Engineer: The target is a bacterial peroxiredoxin of the Ohr subfamily: MDRVYTAEATASGARTGEVSSSDGRLTASLSRPAEMGGDDGPGTNPEQLFAAGYAACFHSAMRFALRDLGLTPQALEGSSVTAEVHFLRAAPGDFGLGVDLWARLPQLDDEQARQLVEKTHTVCPYSRATAGNVEVGLHVVPASSAA

The starting nanobody, numbered sequentially along its chain, is: QVQLVESGGGLVQAGGSLRLSCAASGRTSSIRTMGWFRQAQGKEREFVATILWIIDAIYYTNSVKGRFTISRDDATNTVYLQMNSLKPEDTAIYYCAAARVLLPYEKLKAENFDYWGQGTQVTVSS

This is the structural model for those sequences.
């Protein structure tokens, strides 16, 4: 594989400090959520940053999966991906992540949407990076049950 | 951390309507799935209707689809269940429930919900 693009970010102050990219495009304060014993401050956290990156990457990767299924870009009109990232603890000091991805695909029926999501999971860089290590649930918002 | 309070139960004739309300208070920003379960005498709690906050997904159990409508008011953190064309088999204690994660249809089971209301009785006479 060729190295096409490199992004850099620096964090300081652990979960109550800050993170910034070297080019300044991403800058955020960090806070520890109440569920993790923090003050639930206004900053973001590693779980939200991972969720945002995964959601964006997965949604972008759908364009490549369309071609393998013979679908056009119209299929993605009005679409979105929501990622939930779960902070998991098996024992003190033994931490992990879980992920659930939810795709809203208003232009597709339920079977097409499921096929697209499953195909996307095979090509998305985040999905490939987490394969065999992080449990990732794949979900489609049903077209007939959406309000 | 989250308190749920139901209202609107009562006695109604078959074919009638009732509207249940569930007001959430406390740390409500953590709620991701909210909705209704019911428990008929001698049976286990069963899923009735849910709404998933961020993704605008609504799920109904098959026996109420087309007759019940779940809705929400974000300003008051309140969820409603409009129950129309009521049948005697709808008689149950109705519970408001909430979860801190998005729950897909196959996981709409009582064990996966974090918060519960006290329940409100709905009785449908024939």

How does it sit?

Analyst: Structures and outcomes here are all computed by prediction, not measured. The binder's CDR2 and CDR3 cover target strands bearing Thr82, Glu84, Trp102, Arg104 and His139, and CDR2 extends to the target's C-terminal tail. In CDR1, Arg27 forms salt bridges with Glu35 and Asp40 in a target loop.

Engineer: Binder Ile58 touches target Ala147, while binder Leu102 lies against target Glu84 and Trp102, its backbone hydrogen-bonding to Glu84. Tell me what I58V+L102D does to predicted affinity.

Analyst: Leaves it about unchanged, so the parent sequence stays. Val58 hydrogen-bonds through its backbone to target Ser145. Asp102 brings like charge near Glu84, but binder Arg32 gains a salt bridge to that glutamate, perhaps compensating.

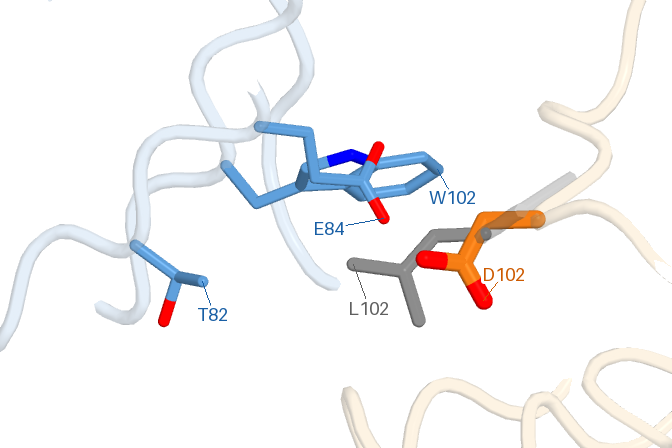
L102D by target Thr82, Glu84 and Trp102, with the old side chain gray, the new orange and the target blue. Here and below, any dashes link polar atoms that lie close in one sampled model; a bond that most other predictions lack is treated as absent in the text.

Engineer: In CDR2, Leu52 rests on target Trp102 and Tyr59 on target Pro142. Gain, loss or no change from L52P+Y59F?

Analyst: A predicted loss. Phe59 keeps Pro142, but Pro52 has no lasting contact, and binder Val141 contact aside, the backbone bond from Ile55 to target Arg104 disappears. Proline may distort the loop.

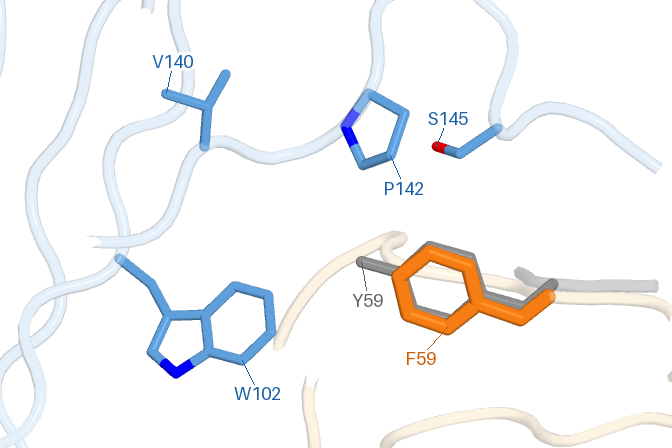
Y59F with target Trp102, Val140, Pro142 and Ser145.

Engineer: What is the expected binding outcome of R27W+Y59F, replacing the binder's salt-bridging arginine and that same tyrosine?

Analyst: Probably diminished binding. Phe59 touches target Trp102 and Pro142, but Trp27 only grazes Glu35 and Asp40. An uncharged ring cannot replace salt bridges, though Y59F may contribute.

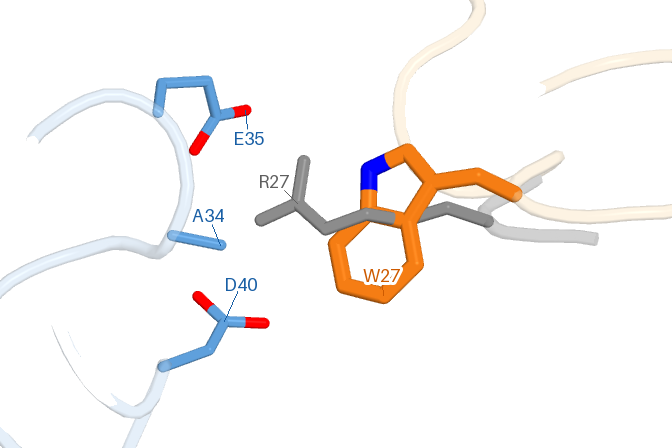
R27W with target Ala34, Glu35 and Asp40.

Engineer: Binder Pro104, in CDR3, sits against target Trp102 and His139, and Ile58 against Ala147. Is predicted binding preserved in the I58L+P104Q variant?

Analyst: No, it's greatly reduced. The binder has no reliable placement, so there are no contacts to interpret. Proline's rigid ring may shape CDR3.

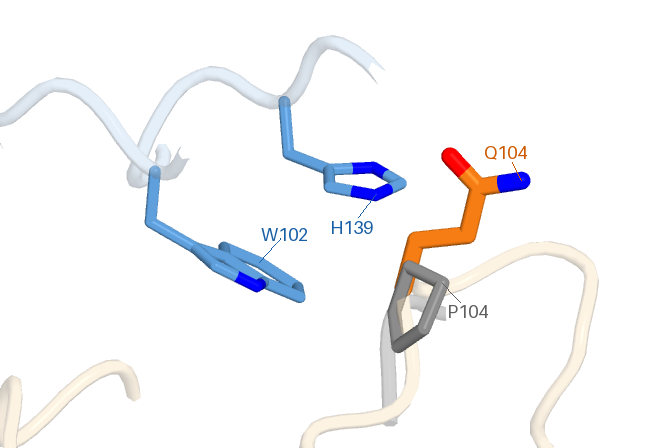
P104Q with target Trp102 and His139.

Engineer: R32K+P104E changes that proline and binder Arg32, which brushes target Glu84. How would you characterise its impact on the bound state?

Analyst: The modelled bound state is strongly destabilised, again with an uncertain placement. Losing Pro104 is the shared feature, which suggests it matters without isolating it.

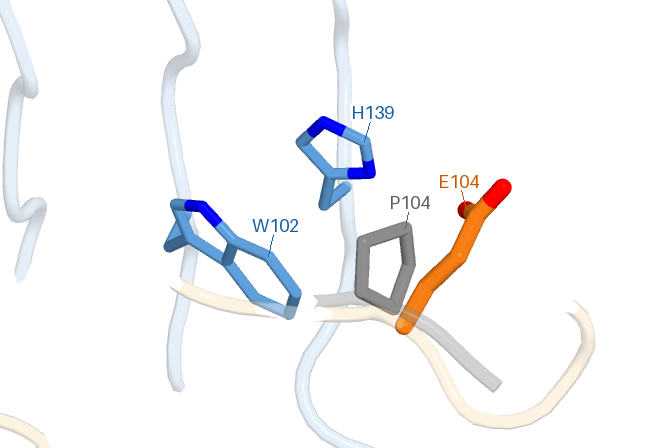
P104E with target Trp102 and His139.

Engineer: Binder Ile55 contacts target Thr82, Trp102 and Val141, with a backbone hydrogen bond to Arg104. Tell me what I55V does to predicted affinity.

Analyst: Raises it, and this candidate becomes the parent sequence. Valine keeps the same contacts, so they don't explain the gain. A smaller branched side chain may simply fit more comfortably.

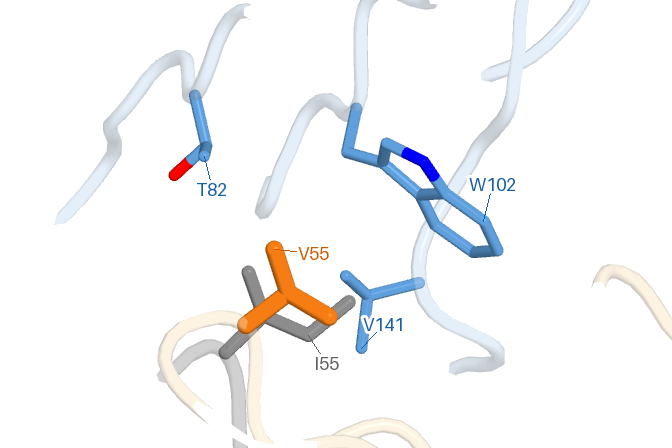
I55V with target Thr82, Trp102 and Val141.

Engineer: Binder Arg27 now pairs with target Glu35, and Leu102 still lies on Glu84 and Trp102. Gain, loss or no change from R27Y+L102R?

Analyst: A predicted loss. Arg102 gains a salt bridge to Glu84, but Tyr27 hardly reaches Glu35, and binder Pro104 loses target Trp102. Those losses may outweigh the new pairing.

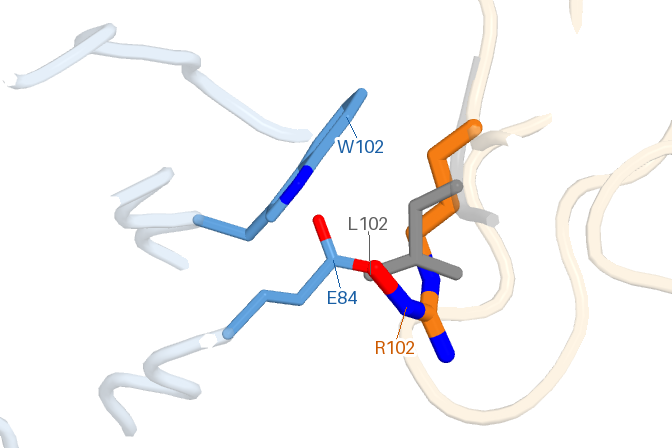
L102R with target Glu84 and Trp102.

Engineer: Binder Ser30, in CDR1, has no consistent contact, and Ile54 skims target Thr82. What is the expected binding outcome of S30R+I54T?

Analyst: Probably improved binding, and both changes join the parent sequence. Arg30 forms salt bridges with target Glu35 and Asp40, while Arg27 gives up Glu35. Thr54 makes no regular contact. Extra positive charge by the acidic loop is the likelier cause, though neither change appears alone.

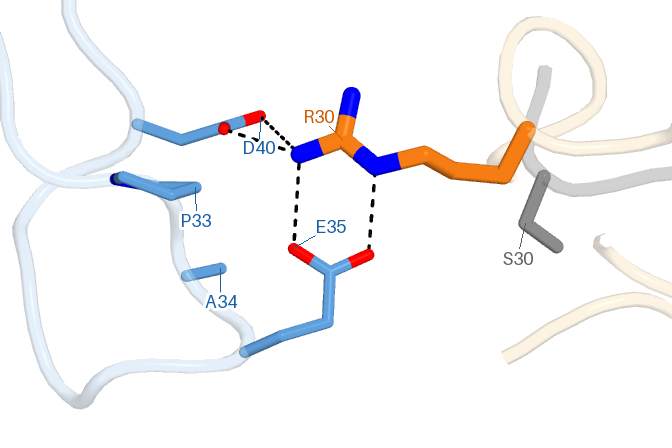
S30R with target Pro33, Ala34, Glu35 and Asp40.

Engineer: Binder Leu52 touches target Trp102, and Asp56 lightly meets Arg104, Val141 and Ser145. Is predicted binding preserved in the L52F+D56I variant?

Analyst: No, it's sharply reduced. Phe52 keeps Trp102 and Ile56 reaches target Ala147, but binder Val55 loses Trp102 and its bond to Arg104. Added hydrophobic bulk may displace the loop.

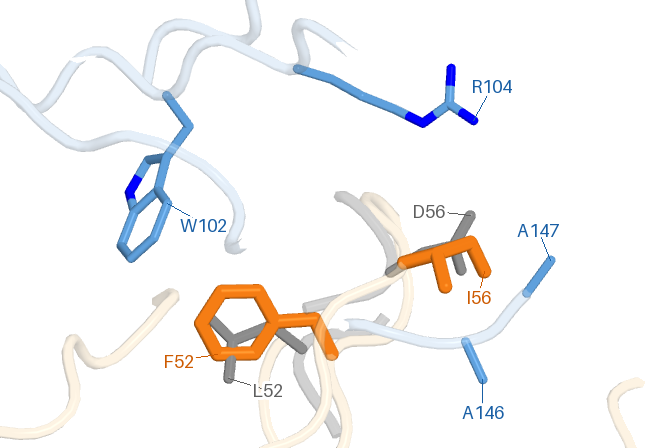
D56I and L52F with target Trp102, Arg104, Ala146 and Ala147.

Engineer: Binder Arg27 now pairs with target Asp40, and Leu102 retains Glu84 and Trp102. How would you characterise the impact of R27K+L102N on the bound state?

Analyst: The modelled bound state is essentially unaltered, so neither change is kept. Lys27 preserves the salt bridge, suggesting that charge is what counts there. Asn102 adds a hydrogen bond to Glu84 without evident benefit.

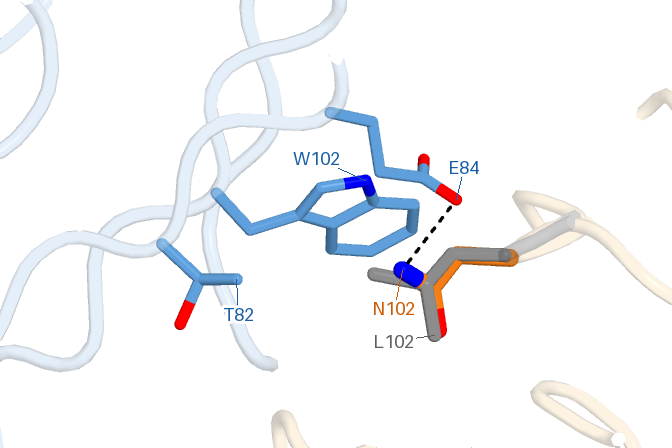
L102N with target Thr82, Glu84 and Trp102.

Engineer: Binder Arg30 bridges to target Glu35 and Asp40, while Ala57 just brushes Trp102, Val141, Pro142 and Ser145. Tell me what R30F+A57F does to predicted affinity.

Analyst: Lowers it greatly. Phe30 touches Glu35 but cannot form salt bridges. Phe57 spreads along the target's tail, while binder Val55 loses Thr82 and Trp102. Lost charge and crowding could both contribute.

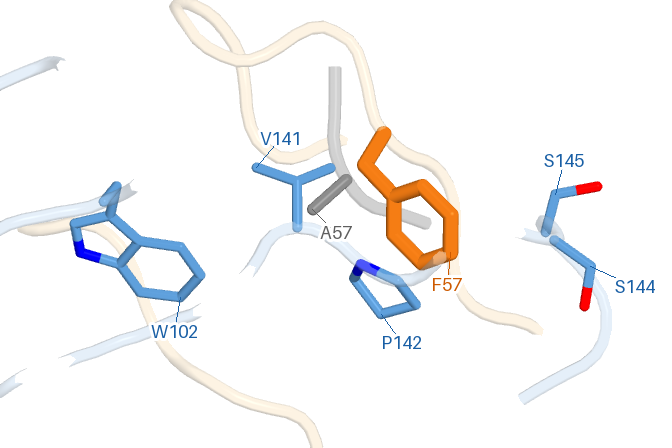
A57F with target Trp102, Val141, Pro142, Ser144 and Ser145.

Engineer: Binder Leu52 and Leu102 both touch target Trp102, the latter also Glu84. Gain, loss or no change from L52T+L102M?

Analyst: A predicted gain, and both are carried forward. Met102 keeps leucine's contacts. Thr52 has no stable contact, yet binder Thr54, Ile58 and Tyr59 now pack against target Thr82, Ser145 and Trp102, respectively. A smaller residue may let CDR2 settle, or flexible methionine may fit better.

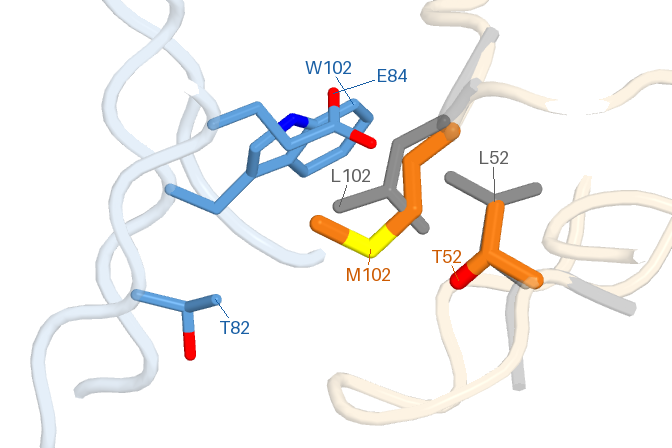
L102M and L52T with target Thr82, Glu84 and Trp102.

Engineer: Binder Ile58 touches and backbone-bonds to target Ser145, and Pro104 rests on Trp102 and His139. What is the expected binding outcome of I58R+P104R?

Analyst: Probably much diminished binding. Both arginines keep those contacts, although binder Tyr59 loses Trp102. The contacts hardly explain so large a drop, but it fits a need for proline's rigidity.

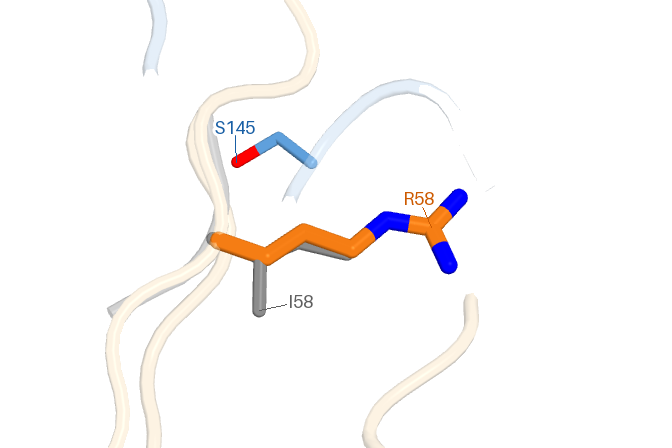
I58R with target Ser145.

Engineer: Binder Asp56 grazes target Val141 and Ser145, while Tyr59 lies on Trp102 and Pro142. Is predicted binding preserved in the D56L+Y59G variant?

Analyst: No, it's heavily reduced. Leu56 reaches target Ala146 and Ala147, but Gly59 holds no contact, and binder Val55 loses Thr82. Removing the aromatic ring probably leaves CDR2 less supported.

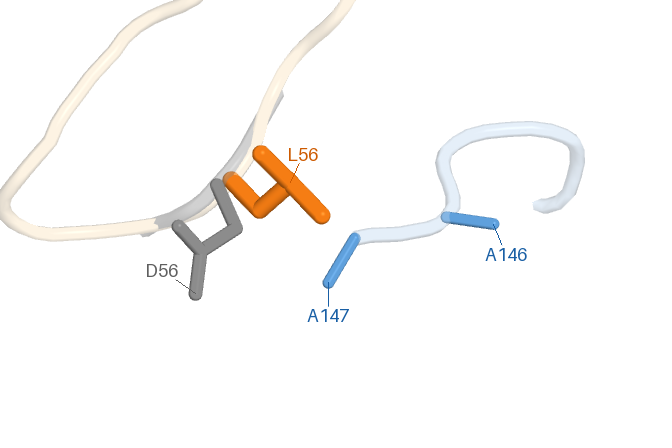
D56L with target Ala146 and Ala147.

Engineer: Binder Ala57 now shares target Trp102 with Tyr59, which also touches Pro142. How would you characterise the impact of A57V+Y59H on the bound state?

Analyst: The modelled bound state is markedly destabilised. Val57 adds target Val141 and Pro142, but His59 disengages. Valine may crowd its neighbour, or the smaller, more polar ring may pack poorly.

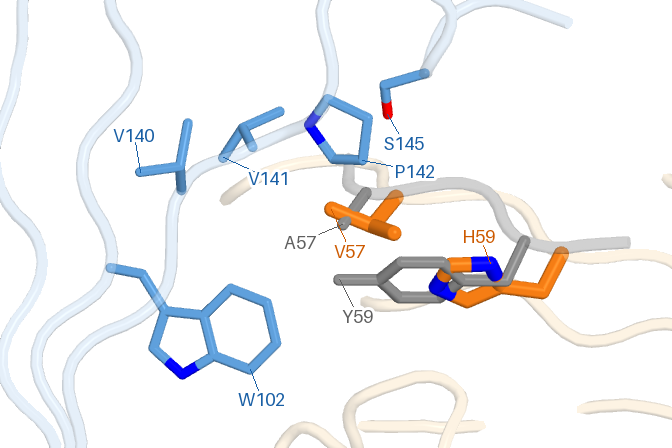
A57V and Y59H with target Trp102, Val140, Val141, Pro142 and Ser145.

Engineer: Which design comes out best overall?

Analyst: The one carrying S30R+L52T+I54T+I55V+L102M, predicted to bind far better than the start, with a confidently modelled interface: QVQLVESGGGLVQAGGSLRLSCAASGRTSRIRTMGWFRQAQGKEREFVATITWTVDAIYYTNSVKGRFTISRDDATNTVYLQMNSLKPEDTAIYYCAAARVMLPYEKLKAENFDYWGQGTQVTVSS

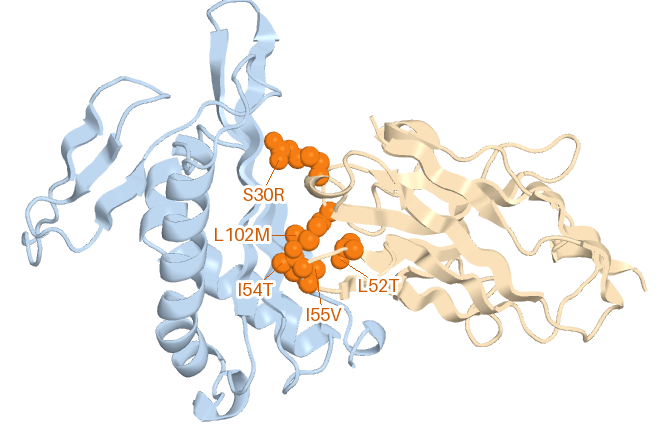
The whole final complex, target pale blue and binder pale orange, with side chains that differ from the start as orange spheres.

Engineer: What does this target want from a binder?

Analyst: The predictions favor surrounding target Trp102 with binder Val55, a small Ala57, Tyr59, Met102 and Pro104. They favor positive side chains at binder positions 27 and 30, facing target Glu35 and Asp40, and compact threonines at 52 and 54. Binder position 102 appears tolerant, with its backbone bonding to target Glu84, while Ile58's backbone holds Ser145.

They disfavor aromatics replacing the CDR1 arginines, added hydrophobic bulk at binder positions 56 and 57, and replacing Pro104 or Tyr59. Only I55V appears alone, so the other preferences are inferred from paired changes.